Nanobody design against a bacterial HigA family antidote protein

The target is a bacterial HigA family addiction module antidote protein: MLDNIHPGEVLMEEFLQAYGISQNRLGREIGMSPRAINEIVHGKRSITANSALRIAKFFGTSPEFWLNLQTSYDLEEAAKTVDLKGIKAVLAGGAGGINALEVREKDPGYASKSGAKDLKRRGKI

The starting nanobody, with residues numbered sequentially and not by an antibody scheme: DVQLQASGGGSVQAGGSLRLSCVASQNISRSFVLGWYRQVPGSQRERVALIVEENTLYAGSVEGRFTISRDNAKNSIYLQMNNLKPEDSAVYYCRASNNYYYWGQGTQVTVSS

Predicted starting complex, target first:
């Protein structure tokens, strides 16, 4: 069983430790309190859009690098406790269908390439 | 679940070169920290090189001699090792990490005097 890794561990192990930068120095460089950084590093505080922008600027990554790690972490943690049994999928697909071109079913007046049968589907759920 | 397969190890004389390859079972997104690590018996595994998005970082002992790279089309991570020294002898492991650590199996590098 793989352990779910908080992005704070990635920050500590792969950035601060690897570049020889203290938590206090990072706080000074990016304008965050040492307490906030310590809480992120120990997995007690999430990386937000604000902190992701600051960390990314300093280390030369994208902010999305940090936010994607946080999102993956949060989904795995939530999956341990969220009860999904009573939820029936309305779209048959791996991504829940939100990537599908059938999103147009919810937009009256938007035509699909299949003609009248598609228009009928758009009005029904 | 990412599976990693490392290859390219072998025996060379000091001053020689080797290129290690690591093939991933899935596309490695920009959200992965990619790296090479090495271990000699009786010691902890040590970081050799990292790549995060466009940035690379090297252990001081290999900087200037080793180059980490990736080829997204081939789902592969490489370590080009030049001017090898006997102290570079180790089992080399690739790692990809996001909110999980994924390790490849080791490939032995042996550098003789």

All structures and effects on binding described here are computed predictions, not laboratory measurements.

The first design makes the change p.Ser31Val in the binder's CDR1, where the serine hydrogen bonds to target Asn68. Predicted binding is worse than that of the baseline, the best design so far and at this point the starting sequence. Valine rests against target Asn68 and Leu69 but cannot form the hydrogen bond. A short, branched hydrocarbon is probably a poor partner for the asparagine's amide.

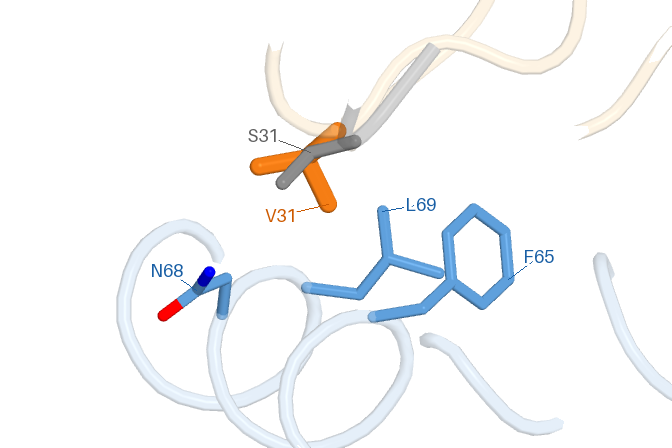
The p.Ser31Val site with target Phe65, Asn68 and Leu69, showing the old side chain in gray, the new one in orange and target residues in blue. Throughout, dashed lines are the polar contacts of just the one model drawn; some don't hold up in repeat predictions, and the text doesn't count them.

In CDR3, p.Asn99Arg replaces an asparagine that hydrogen bonds to target Asn4, pairs backbone to backbone with Ile5 and lies against Ser72. The variant brings no predicted gain or loss, and the baseline stays. However, the binder adopts a different pose, in which the arginine has no consistent target contact. The tie therefore does not show that arginine fits the original site.

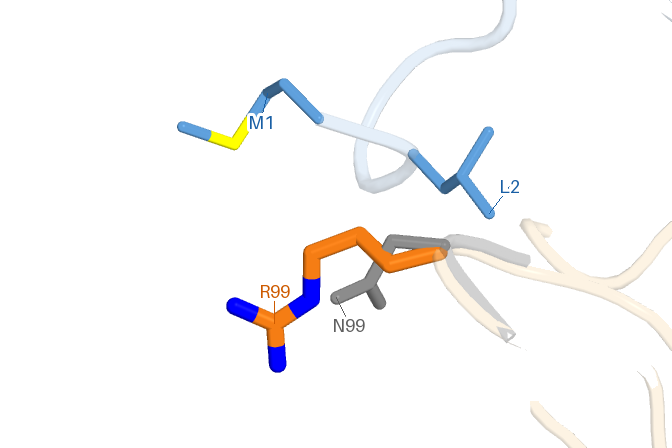
The p.Asn99Arg site with target Met1 and Leu2, the old binder superposed on the new pose.

The neighbouring change, p.Asn98Ile, alters a CDR3 residue that only grazes target Ile5, Val10 and Leu69. Were the binder to take it on, the expected result would be a large loss of binding. The variant has no reliably modelled position on the target. Such light contacts do not explain the loss, but the asparagine may help shape the loop in a way that a branched, nonpolar residue cannot.

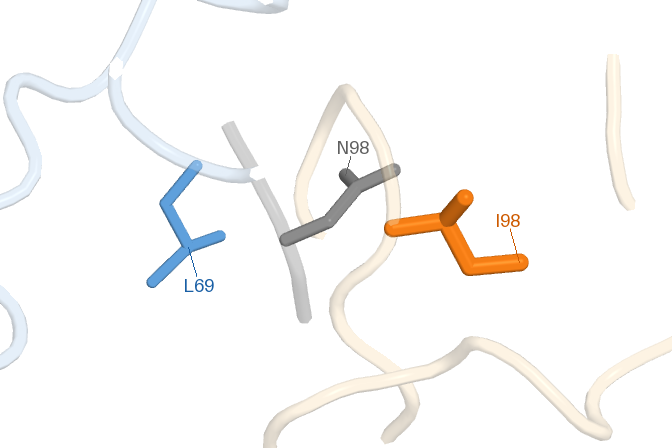
The p.Asn98Ile site with target Leu69, the variant superposed on the earlier design's pose.

Binder Tyr100, also in CDR3, lies against target Leu2, Asp3, Asn4 and Glu76, and hydrogen bonds to Glu76. When you put p.Tyr100Arg into the binder, predicted affinity holds, so the baseline is unchanged. Arginine forms a salt bridge with target Glu76 and a hydrogen bond to the Leu2 backbone. Binder Asn55 also gains a hydrogen bond to the target's Phe59 backbone, and binder Asn99 gains one to Glu76. These polar gains seem only to offset the lost ring packing.

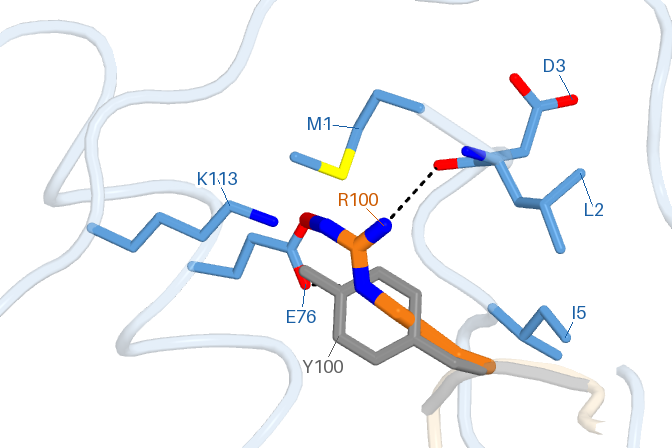
The p.Tyr100Arg site with target residues including Leu2, Asp3 and Glu76, the old binder superposed on the new pose.

In CDR2, p.Leu57Tyr changes a leucine that sits against target Ala18 and Tyr19. For this design, predicted binding is higher, and it becomes the baseline. Tyrosine keeps both contacts and adds a hydrogen bond to the backbone of target Ala18. The likely advantage is that it offers a broad surface to this helical patch along with a polar group that leucine lacks.

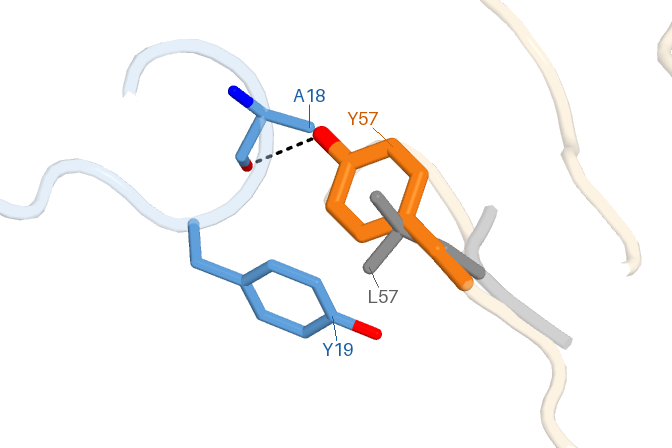
The p.Leu57Tyr site with target Ala18 and Tyr19.

Binder Arg30, in CDR1, has only a glancing contact with target Phe65. Binding after p.Arg30Trp is predicted to be worse than that of the baseline. Tryptophan comes no further into contact with Phe65. Elsewhere, binder Glu53 meets target Thr61 and binder Tyr101 meets target Arg122, while binder Tyr100 loses its contact with target Asn4. These shifts give no clear cause, though a large hydrophobic ring with little to cover is unlikely to help.

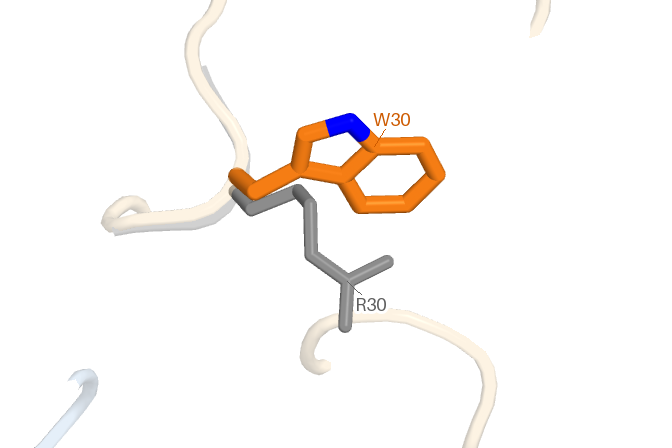
The p.Arg30Trp site, with the old binder superposed on the new pose and no target residue near enough to draw.

The change p.Ser31Arg returns to the CDR1 serine, which in the current baseline only brushes target Phe65 and Leu69. This variant is predicted to bind better and is kept, joining Tyr57 in the baseline. Arginine lies against target Asn68. Valine reached that residue too, so contact alone is not the explanation. A long, flexible side chain with a polar tip may suit this spot better than a short hydrophobic one.

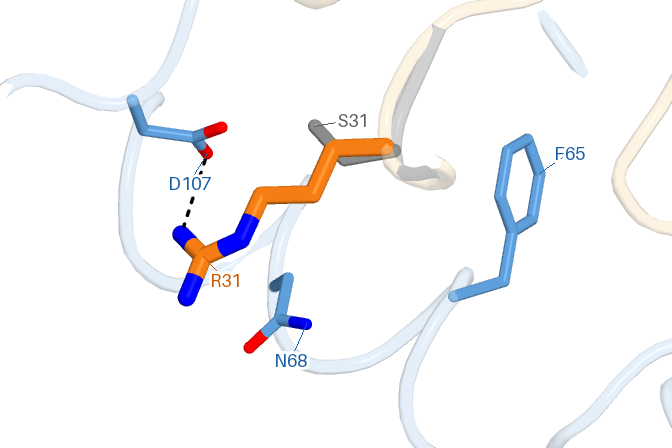
The p.Ser31Arg site with target Phe65, Asn68 and Asp107, the old binder superposed on the new pose.

With p.Tyr57Asn, the change falls on the CDR2 tyrosine that covers target Ala18 and Tyr19 and hydrogen bonds to the Ala18 backbone. Adopting it would mean a loss of predicted binding. Asparagine still touches both residues but misses the hydrogen bond. The salt bridge from binder Arg47 to target Glu14 also disappears, as does the contact of binder Glu53 with target Phe65. Polarity alone appears insufficient here without tyrosine's reach and bulk.

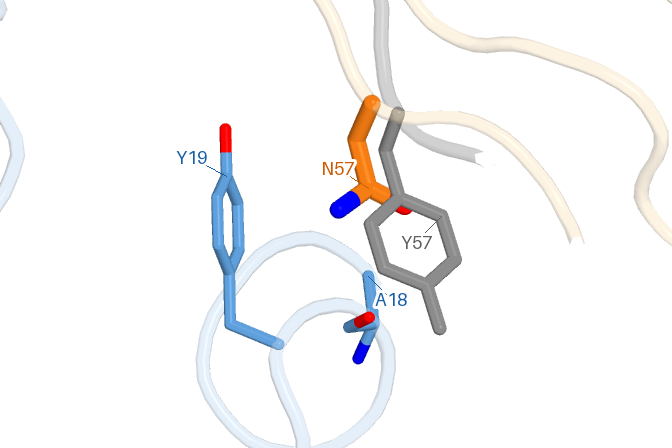
The p.Tyr57Asn site with target Ala18 and Tyr19.

At the end of CDR3, binder Tyr102 rests against target Leu2 and Gly109. When p.Tyr102Glu goes into the binder, predicted affinity falls sharply. No dependable arrangement of the complex emerges, so there are no new contacts to read. Replacing a ring with a negative charge plausibly removes a good partner for the leucine, and may also unsettle the base of the loop.

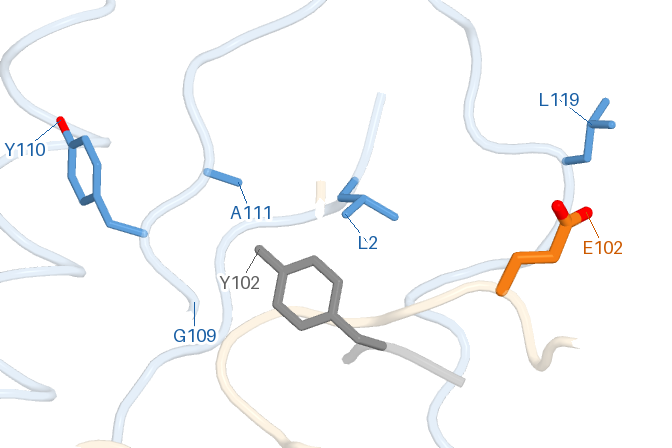
The p.Tyr102Glu site with target residues including Leu2 and Gly109, the variant superposed on the earlier design's pose.

Next to it, p.Tyr101Ala removes a CDR3 ring that contacts target Ile5, Arg122, Gly123 and Lys124 and hydrogen bonds to Glu9. Modelled binding is steady, and the baseline keeps its tyrosine. Alanine merely skims target Leu2 and Ile5. The contacts do not explain why so much can go at no apparent cost. Perhaps those with the target's C-terminal tail are loose and contribute little.

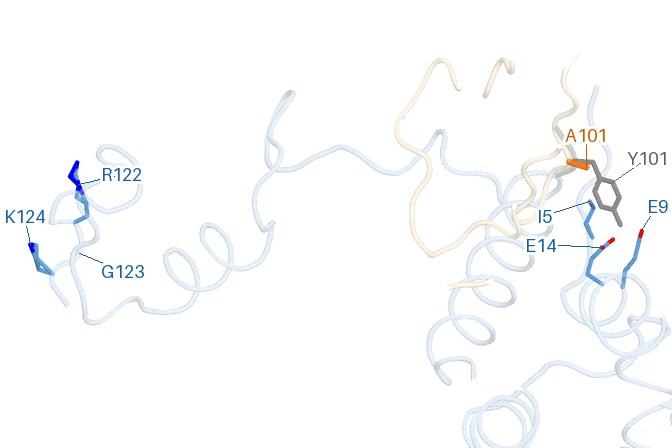
The p.Tyr101Ala site with target residues including Ile5, Glu9, Arg122 and Lys124.

The change p.Tyr100Arg now comes up on the baseline carrying Arg31 and Tyr57, where the tyrosine still contacts target Leu2, Asp3 and Asn4 and hydrogen bonds to Glu76. Predicted binding is on par with that of the baseline, which stays. This time arginine makes only the salt bridge with target Glu76. Once again, a charge pair seems to be an even trade for the ring's contacts.

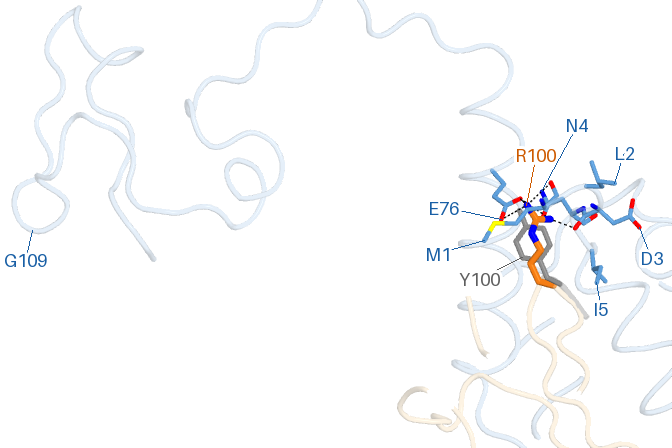
The p.Tyr100Arg site with target residues including Leu2, Asp3, Asn4 and Glu76.

The next design, p.Asn99Met, alters the CDR3 asparagine that bonds to target Asn4 and the Ile5 backbone and touches Ser72. The variant is predicted to bind far worse and is dropped. Its placement on the target is too uncertain to assign contacts. Methionine is longer and lacks the amide. Together with arginine's change of pose, this suggests a site that needs a compact polar side chain.

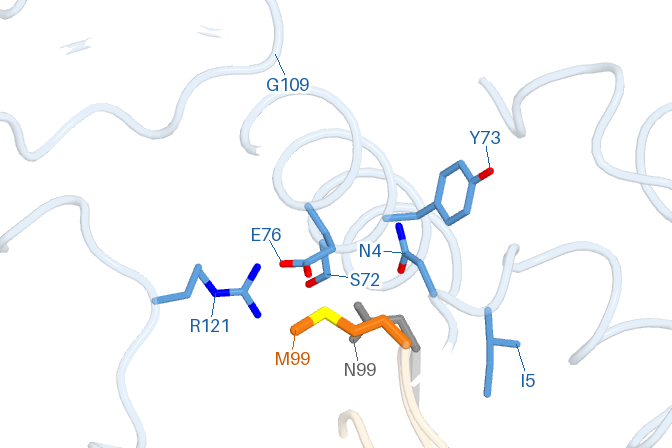
The p.Asn99Met site with target residues including Asn4, Ile5, Ser72 and Glu76.

Binder Asn55, in CDR2, hydrogen bonds to the backbone of target Gly60. If the binder took on p.Asn55Tyr, the computed result would be weaker binding. Tyrosine bonds to the backbone of target Glu14 instead and lies against Phe15, Tyr19 and Phe59, while binder Glu53 loses contact with target Phe65. The aromatic contacts look attractive, but they apparently do not repay giving up the link to Gly60 and disturbing a neighbour.

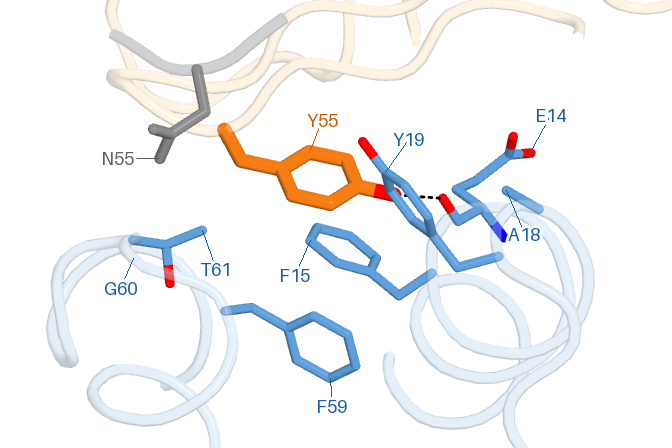
The p.Asn55Tyr site with target residues including Glu14, Phe15, Tyr19, Phe59 and Gly60.

The change p.Asn98Gly strips the side chain from the CDR3 residue lying lightly against target Ile5, Val10 and Leu69. With it in the binder, predicted affinity falls. Glycine keeps the same faint contacts. Binder Val33 gains contact with target Phe15 and binder Ser97 hydrogen bonds to target Glu14, but binder Asn99 loses its bond to target Asn4. Since isoleucine also fared badly, Asn98 probably holds the loop in a shape that positions Asn99.

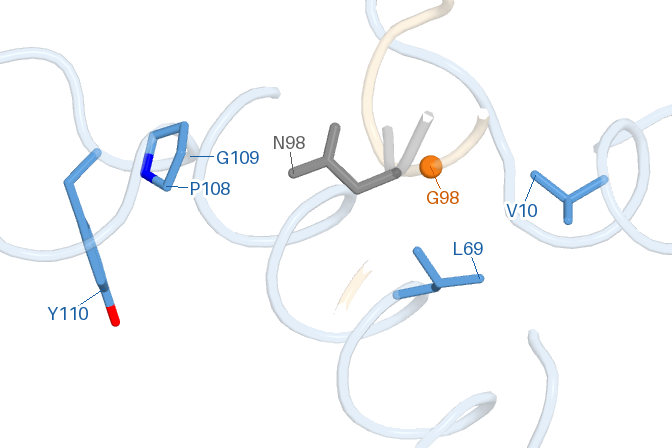
The p.Asn98Gly site with target residues including Val10 and Leu69.

In CDR1, p.Phe32Tyr adds a hydroxyl to a ring that is in only marginal contact with target Phe65. For this change, expected binding is steady, and the baseline stands. Tyrosine has the same slight contact and its hydroxyl finds no target partner, which probably explains why the two rings are interchangeable.

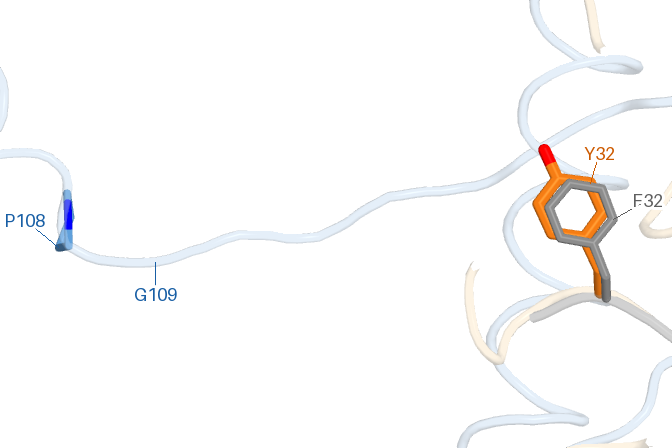
The p.Phe32Tyr site with target Pro108 and Gly109.

Another CDR1 design, p.Arg30Tyr, replaces the arginine that just brushes target Phe65. Binding is predicted to be worse than that of the baseline. Tyrosine makes the same faint contact, so the interface offers no direct explanation. With both aromatic replacements losing ground, the arginine may be useful for its charge or for its effect on the loop.

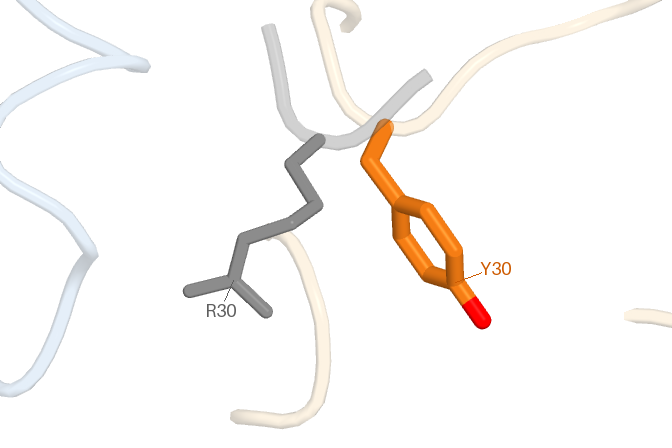
The p.Arg30Tyr site, with no target residue near enough to draw.

Binder Val52, in CDR2, nestles against target Phe15 and Phe65. The p.Val52Ser variant is expected to bind worse and is set aside. Serine keeps contact with Phe65 only. Binder Asn55 trades its bond to target Gly60 for bonds to Tyr19 and the Phe59 backbone, and binder Arg47 loses its salt bridge with target Glu14. A small hydroxyl group likely fills the space beside the phenylalanines poorly, letting the surrounding contacts shift.

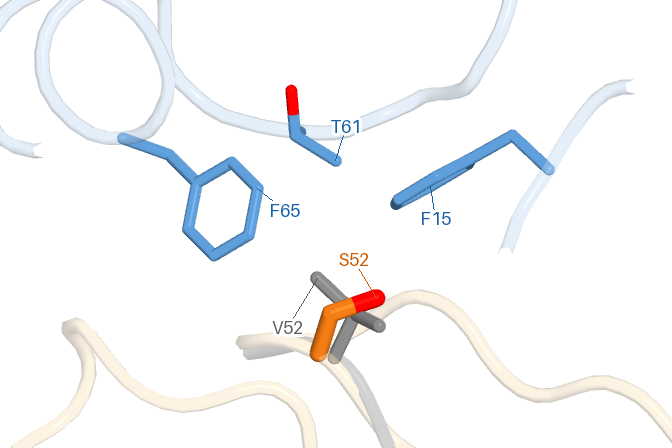
The p.Val52Ser site with target Phe15, Thr61 and Phe65.

The change p.Tyr100Lys acts on the CDR3 tyrosine that lies along target Leu2, Asp3 and Asn4 and hydrogen bonds to Glu76. Were the binder to take it on, predicted binding would improve, and this design becomes the baseline. Lysine forms a salt bridge with target Glu76, hydrogen bonds to the Leu2 backbone and lies against Leu2 and Asp3. Binder Asn99 also gains a bond to target Glu76. Arginine could make the same polar links without a gain, so the difference may be that the slimmer lysine keeps some of the packing as well.

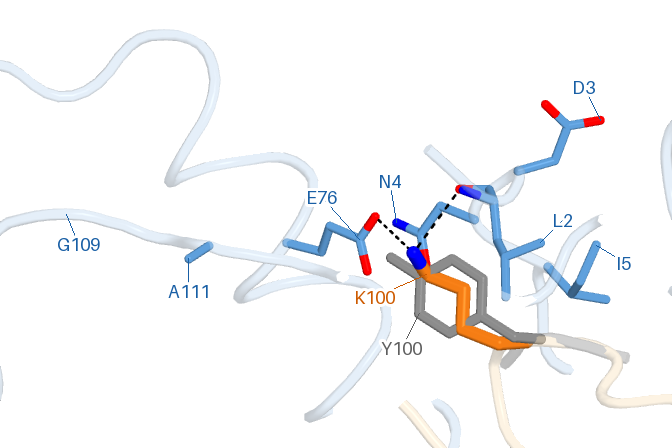
The p.Tyr100Lys site with target residues including Leu2, Asp3 and Glu76.

In this baseline, binder Asn99 hydrogen bonds to target Asn4 and Glu76, pairs with the Ile5 backbone and touches Ser72. When you introduce p.Asn99Gly, predicted affinity falls steeply. Only the backbone pairing survives at that position. Contacts also vanish between binder Arg45 and target Ile125, binder Lys100 and target Asp3, and binder Tyr101 and target Gly123. The asparagine side chain seems to anchor CDR3 in a way its backbone alone cannot.

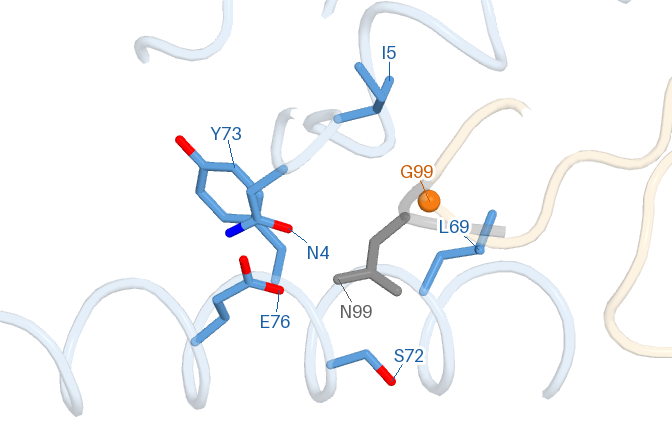
The p.Asn99Gly site with target residues including Asn4, Ile5, Ser72 and Glu76.

The best design overall carries p.Ser31Arg + p.Leu57Tyr + p.Tyr100Lys. Its interface is modelled with confidence, and it is predicted to bind far better than the starting nanobody.

Its sequence is: DVQLQASGGGSVQAGGSLRLSCVASQNISRRFVLGWYRQVPGSQRERVALIVEENTYYAGSVEGRFTISRDNAKNSIYLQMNNLKPEDSAVYYCRASNNKYYWGQGTQVTVSS

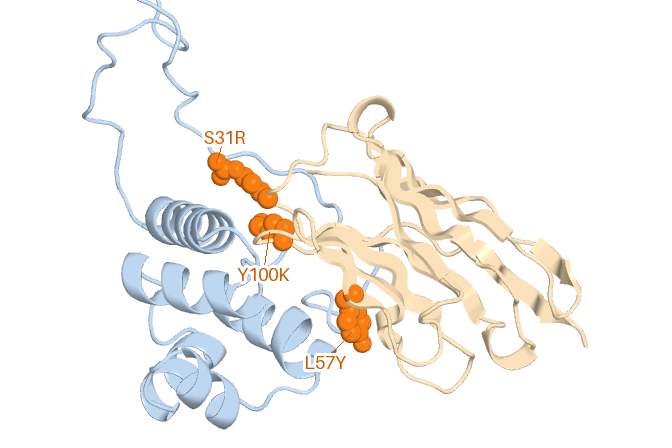
The whole final complex, with the target in pale blue, the binder in pale orange and the side chains that differ from the start as orange spheres.

Against this target, the predictions favor a CDR3 that fits closely to the N-terminal segment and nearby Glu76. Binder position 99 wants asparagine, whose compact amide links target Asn4 and Glu76 while its backbone pairs with Ile5. Asn98 appears to support it, and Tyr102 supplies a ring beside target Leu2. Position 100 does best with lysine, which combines positive charge with packing, whereas arginine only matches tyrosine.

In CDR2, the predictions favor a hydrophobic Val52 against target Phe15 and Phe65, a small polar Asn55 at the Gly60 backbone, and Tyr57 covering Ala18 and Tyr19 with a hydrogen bond. In CDR1, they favor arginine at both 30 and 31, the latter against target Asn68. Binder Arg47 and Arg95 form salt bridges with target Glu14, and binder Glu53 bonds to target Ser62. These look worth preserving, although none was changed directly.

Binder positions 32 and 101 tolerate the replacements tried. The predictions argue against replacing Asn98 or Asn99, and against aromatic rings at 30 or 55, valine at 31, small polar residues at 52 or 57, and glutamate at 102.